The target is a GTP pyrophosphokinase from Bacillales, or possibly one domain of it. Its site combines an exposed strand edge, a largely hydrophobic sheet face and a neighbouring helix. The starting binder, an 82-residue minibinder, pairs its third strand with that edge and lays its second helix across the site.

Target sequence: VRIVTSFIDDVYKLKEHIEQREDIRMIRVKDYIQDPKMSGYKSLHLIVETQVILSNEIIWVPAEIQIRTSAMDFWASTEHKLNYKYQGETIPEDAQQQLIELAKASSLMDKEMSRLRTKLLAN

Starting binder: LEVTMRVRRDDDGRFIRVDVVIRKSGSSPVVKITVTVNIKEIRKFLDDDDDDDDDDDVDEKVEEVAISMALTLAEIVIPVLQ

Predicted complex (target, then binder):
Amino acid sequence: VRIVTSFIDDVYKLKEHIEQREDIRMIRVKDYIQDPKMSGYKSLHLIVETQVILSNEIIWVPAEIQIRTSAMDFWASTEHKLNYKYQGETIPEDAQQQLIELAKASSLMDKEMSRLRTKLLAN
Amino acid sequence: LEVTMRVRRDDDGRFIRVDVVIRKSGSSPVVKITVTVNIKEIRKFLDDDDDDDDDDDVDEKVEEVAISMALTLAEIVIPVLQ
Repeated sequence: VRIVTSFIDDVYKLKEHIEQREDIRMIRVKDYIQDPKMSGYKSLHLIVETQVILSNEIIWVPAEIQIRTSAMDFWASTEHKLNYKYQGETIPEDAQQQLIELAKASSLMDKEMSRLRTKLLAN
Repeated sequence: LEVTMRVRRDDDGRFIRVDVVIRKSGSSPVVKITVTVNIKEIRKFLDDDDDDDDDDDVDEKVEEVAISMALTLAEIVIPVLQ
């Protein structure tokens, strides 16, 4: 499951709301926003079980919920397309480093967008 | 808020995913929810519960599961946006 938000603060607000639901069991939190993967990948991963009401039964289904901003999602989908076009071969080290620098720029955009929302909507 | 749900299918008509888009009226999407189900993993989970399941029943359950998850997550997202 993937959830894409406009603002970084909404990522963590969603985590808090999910933790409060009785129809969702939180099993594990993997915070790749605080501890990014070596590739530069950032996302919040929640390992959960969700209660699902089917026509004939109620079951608990395991799921991984990935919550990220539009900037994080753009970086992740673009990195995936570049790796796919490279046909599974490892991209060059200088390209890997450039992707890491782009991930830093993505995080700056999220931070500044959050600051702008706070400034404009505080009134 | 405006909420739109779309079920995506492959060329054979098989379920792929559910997309939910949540937006403020007349604006860009504020949140997008994509529920993709790993059919092999969900099929194993559902098959553990019943010997009578066939492929058609499991495929319908996979779609119901994905739609139910998407609706639950939309319910959680809406208060966050307000």

All structures and outcomes here are computed predictions, not laboratory measurements. Each variant is compared with its parent, the best design up to that point.

## Variant 1: position 61

K to G at position 61 yields a binder predicted to be equivalent to the parent. The lysine, in the second helix, forms a salt bridge with target E57, while glycine makes no lasting contact. The bridge apparently contributes little, and the parent stays.

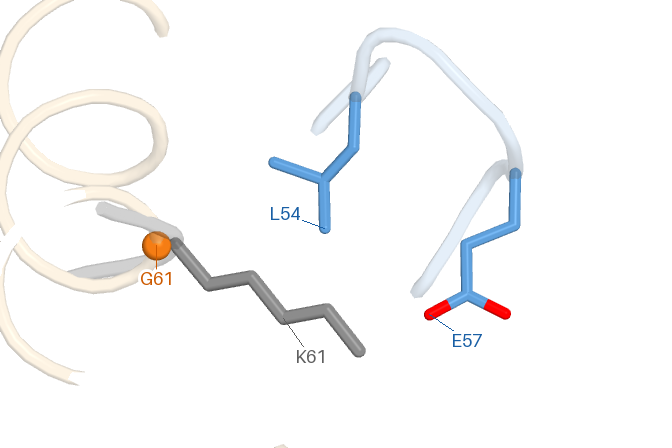
K to G at position 61 near target L54 and E57, with the old side chain gray, the new one orange and target residues blue. In every panel, a dashed line is a polar contact in that particular model; the discussion ignores those that don't recur across predictions.

## Variant 2: position 73

L to M at position 73 behaves as an improved binder in the prediction. From the second helix, leucine rests against target V1 and I3. Methionine keeps both and also reaches I65, so its longer, flexible side chain probably fills this hydrophobic patch more completely. This becomes the parent.

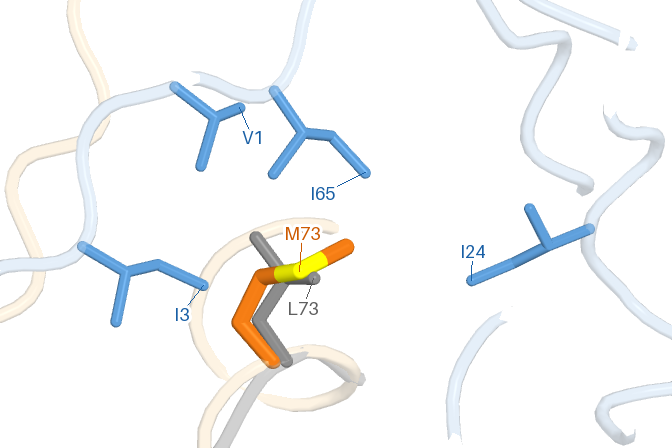
L to M at position 73, with target V1, I3, I24 and I65.

## Variant 3: position 68

With S to T at position 68, the target is predicted to be engaged as well as by the parent. Both residues touch target V52 from the second helix, and binder V65 gains contact with target L54. The extra methyl group seems to add little, and serine stays.

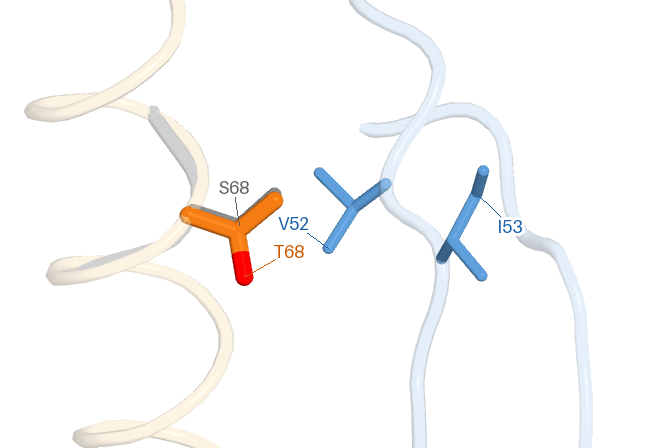
S to T at position 68, with target V52 and I53.

## Variant 4: positions 45 and 75

Should the binder carry F to Y at position 45 and E to P at position 75, its affinity is expected to fall. Phenylalanine in the first helix covers target W60, V61 and P62, but tyrosine retains only P62. Proline removes the salt bridge to target R21 and may distort the second helix, where V65 loses target V61 and M73 loses target V1 and I3. Either change could be responsible, and neither is kept.

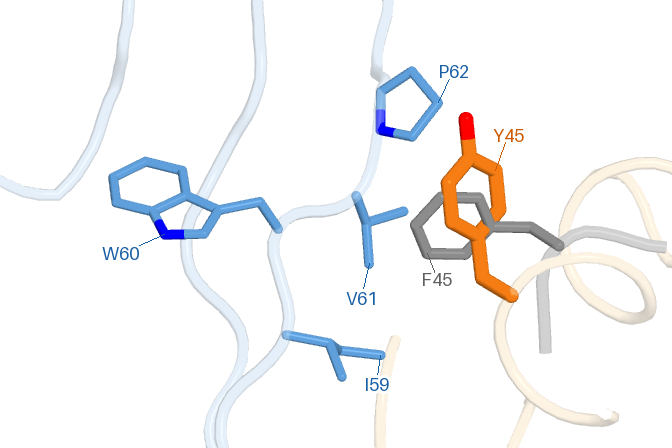
F to Y at position 45, with target I59, W60, V61 and P62.

## Variant 5: positions 45 and 77

Carrying F to W at position 45 and V to M at position 77, the binder is predicted to bind worse than the parent. Tryptophan also holds only target P62, while methionine keeps valine's contact with target L14. Binder I76 and P79 gain target L14 and H17 respectively, but M73 loses target V1. The bulkier pair may reseat the binder, though their effects cannot be separated. Both are dropped.

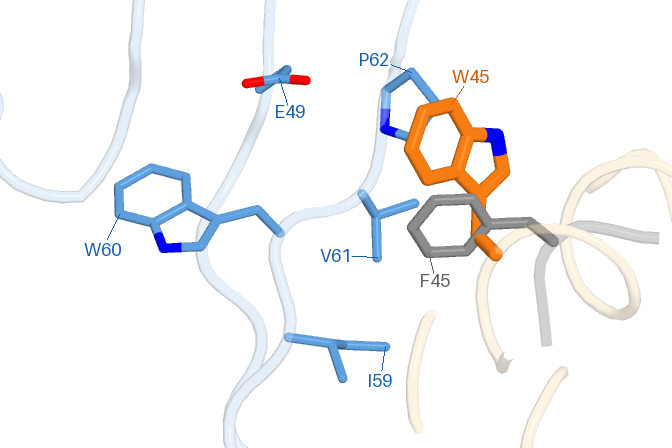
F to W at position 45, with target E49, I59, W60, V61 and P62.

## Variant 6: positions 30 and 32

V to I at position 30 and K to M at position 32 yield a predicted match for the parent. These strand residues hydrogen-bond through their backbones to target S6 and V4 respectively, before and after. Such bonds need no particular side chain, which likely explains the tolerance. The parent stays.

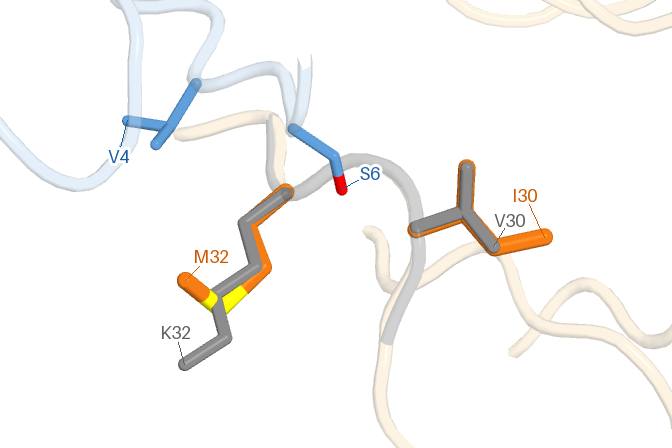
V to I at position 30 and K to M at position 32, with target V4 and S6.

## Variant 7: position 36

T to P at position 36 is modelled as an improved binder. Both residues only graze target V1, so the contacts do not explain the gain. Proline may stiffen the loop just after the pairing strand. The change is carried forward.

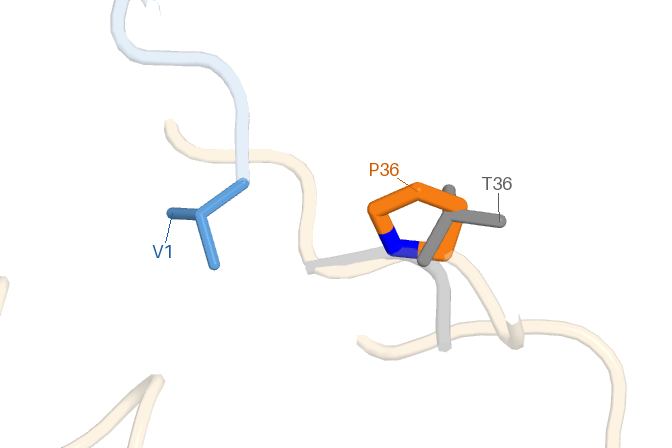
T to P at position 36, with target V1.

## Variant 8: positions 46 and 69

With L to Y at position 46 and M to F at position 69, predicted engagement is worse than the parent's. In the first helix, tyrosine replaces a faint contact with target I59 by a hydrogen bond to E57. In the second, phenylalanine trades target V61 for V1, T50, A63 and I65, and binder V65 gains target L54. Added contacts need not mean a better fit: the rigid ring may crowd the sheet, or tyrosine may be at fault. Neither is kept.

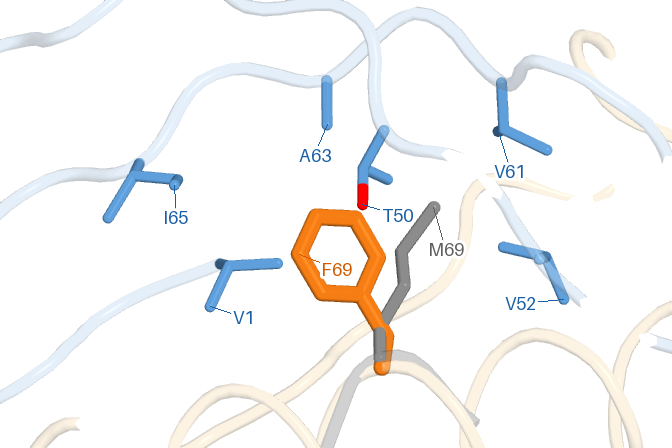
M to F at position 69, with target V1, T50, V52, V61, A63 and I65.

## Variant 9: position 29

Should the binder carry P to F at position 29, its predicted affinity falls. The loop proline just brushes target S6, whereas phenylalanine reaches target F7 and L121. Meanwhile binder V30 loses its backbone pairing with S6, suggesting that the new contacts come at the cost of fraying the shared sheet. Proline stays.

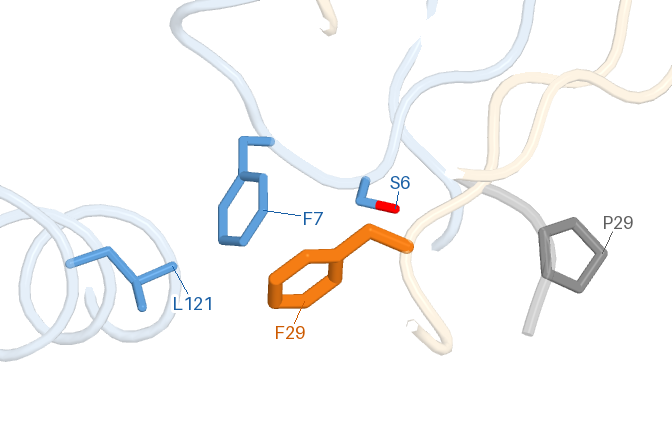
P to F at position 29, with the old binder laid onto the new pose and target S6, F7 and L121 drawn.

## Variant 10: position 64

Carrying E to D at position 64, the binder is expected to bind like the parent. Glutamate in the second helix lies against target L54 and hydrogen-bonds to S55, including its backbone. The shorter aspartate only skims L54, so those bonds appear dispensable. The parent stays.

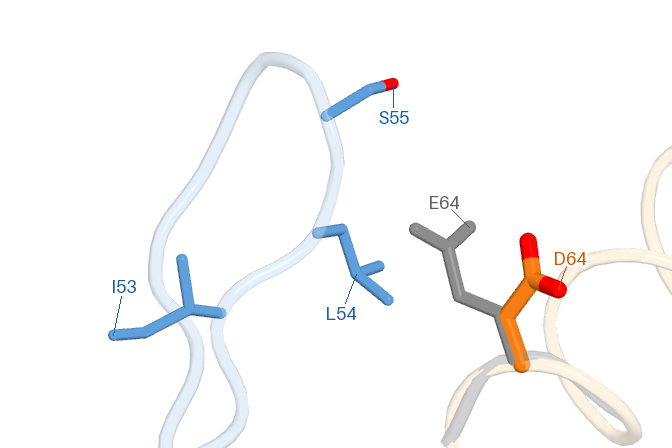
E to D at position 64, with target I53, L54 and S55.

## Variant 11: position 42

I to M at position 42 yields a binder predicted to be tighter. Neither residue has a persistent target contact from this first-helix position. Elsewhere, binder V37 gains target V1 and R2, K61 gains target L54, and F45 loses target W60. The benefit is presumably indirect, perhaps through repacking within the binder. This becomes the parent.

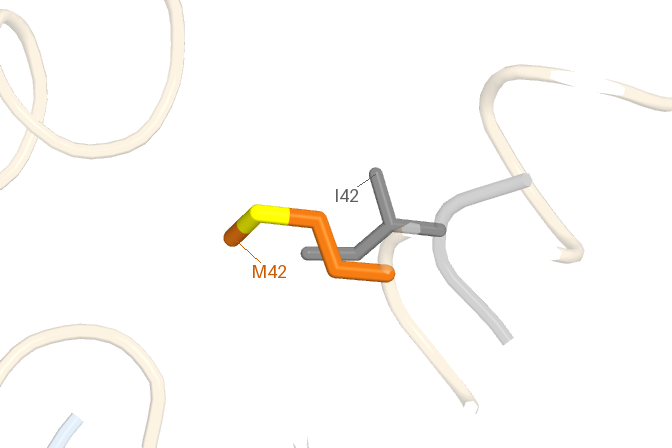
I to M at position 42, with no target residue close enough to be drawn.

## Variant 12: position 64

E to W at position 64 behaves like the parent in the prediction. Tryptophan keeps target L54 and swaps the S55 hydrogen bonds for one to the I53 backbone. Binder K61 loses its bridge to target E57, and M69 loses target V52. The site seems to accept a large ring without rewarding it, and glutamate stays.

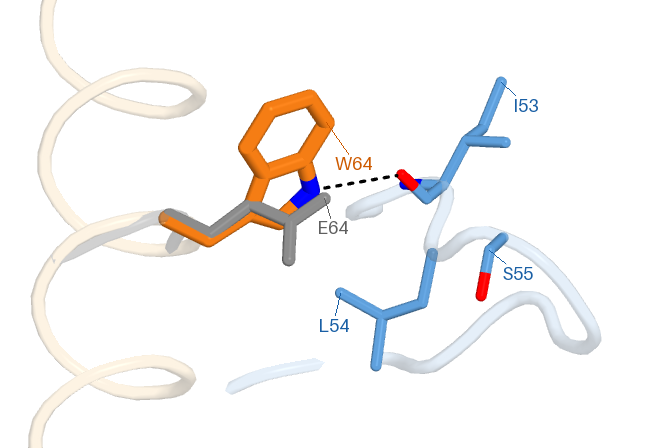
E to W at position 64, with target I53, L54 and S55.

## Variant 13: position 64

With E to I at position 64, modelled engagement matches the parent's. Isoleucine cannot make glutamate's bonds to target S55 and hardly reaches L54. Binder K61 and V65 also lose target L54, and M69 loses target V52, suggesting that this edge of the interface is forgiving. The change is not kept.

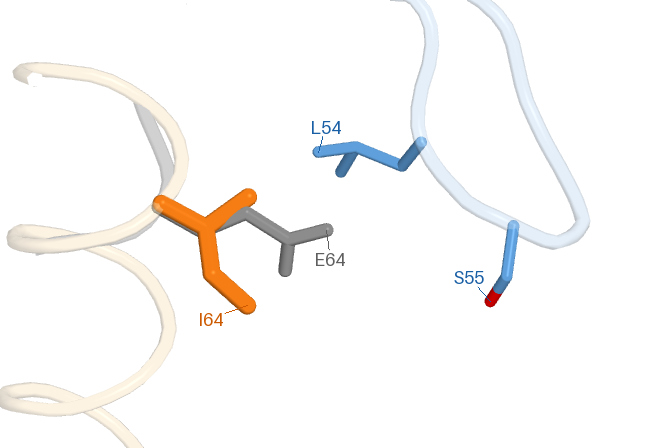
E to I at position 64, with target L54 and S55.

## Variant 14: position 30

Should the binder carry V to A at position 30, its affinity is expected to hold steady. Alanine loses the backbone-to-backbone bond with target S6 but still hydrogen-bonds to that residue through its own backbone, and binder E64 loses a bond to target S55. The strand end appears to tolerate some loosening, so lost pairing alone may not explain variant 9. Valine stays.

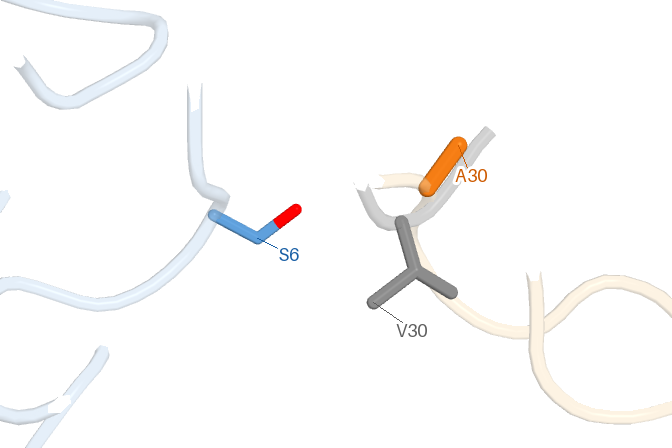
V to A at position 30, with target S6.

## Variant 15: position 64

Carrying E to Q at position 64, the binder is predicted to bind like the parent. Glutamine has glutamate's length without its charge, yet loses the bonds to target S55 and only brushes L54. Neither the charge nor those bonds seem necessary, and the parent stays.

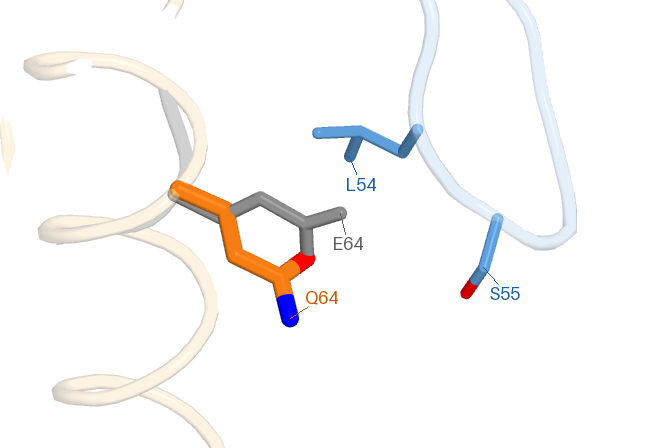
E to Q at position 64, with target L54 and S55.

## Variant 16: positions 49 and 81

D to L at position 49 with L to I at position 81 yields a binder predicted to be tighter. In the first helix, aspartate has no stable target contact, whereas leucine settles against target I59. Position 81, in the second helix, grazes target D10 either way, and binder P79 gains target H17. The new hydrophobic contact is a plausible cause, but neither change is tested alone. Both are kept.

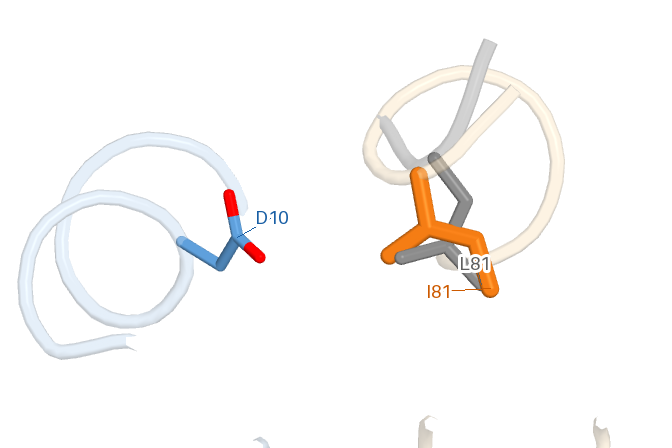
L to I at position 81, with target D10.

## The resulting design

Variant 16 is the best design overall, carrying M73, P36, M42, L49 and I81. It is predicted to be far better than the start, with a confidently modelled interface.

Final binder: LEVTMRVRRDDDGRFIRVDVVIRKSGSSPVVKITVPVNIKEMRKFLDDLDDDDDDDDVDEKVEEVAISMALTMAEIVIPVIQ

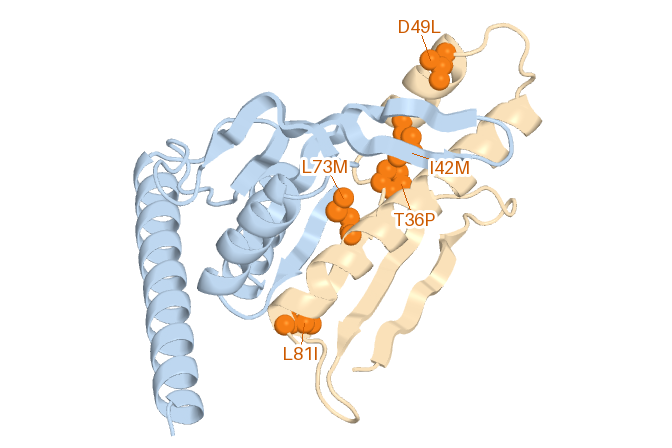
The final complex, with the target pale blue, the binder pale orange and side chains that differ from the start as orange spheres.

## What this target wants

The predictions favor a paired strand backed by hydrophobic packing. Binder positions 30, 32 and 34 bond through their backbones to target S6, V4 and R2, while aliphatic V31, I33 and V35 cover target T5, I3 and V1.

On the sheet face, they favor flexible methionine at 73, reaching target V1, I3 and I65. The best design also keeps V65 and M69 against target V52 and V61, F45 against target V61 and P62, and L49 against target I59. Along the target helix, binder I76, V77, P79 and V80 provide nonpolar cover around target L14, H17 and I18, and E75 pairs with target R21. Proline at 36 and methionine at 42 help with little or no direct contact.

The predictions are indifferent to the polar contacts at 61 and 64, and to the side chains tried at 30, 32 and 68. They disfavor phenylalanine in place of P29. Larger aromatics at 45, aromatics at 46 and 69, proline at 75 and methionine at 77 also warrant caution, although each appears only in a paired change.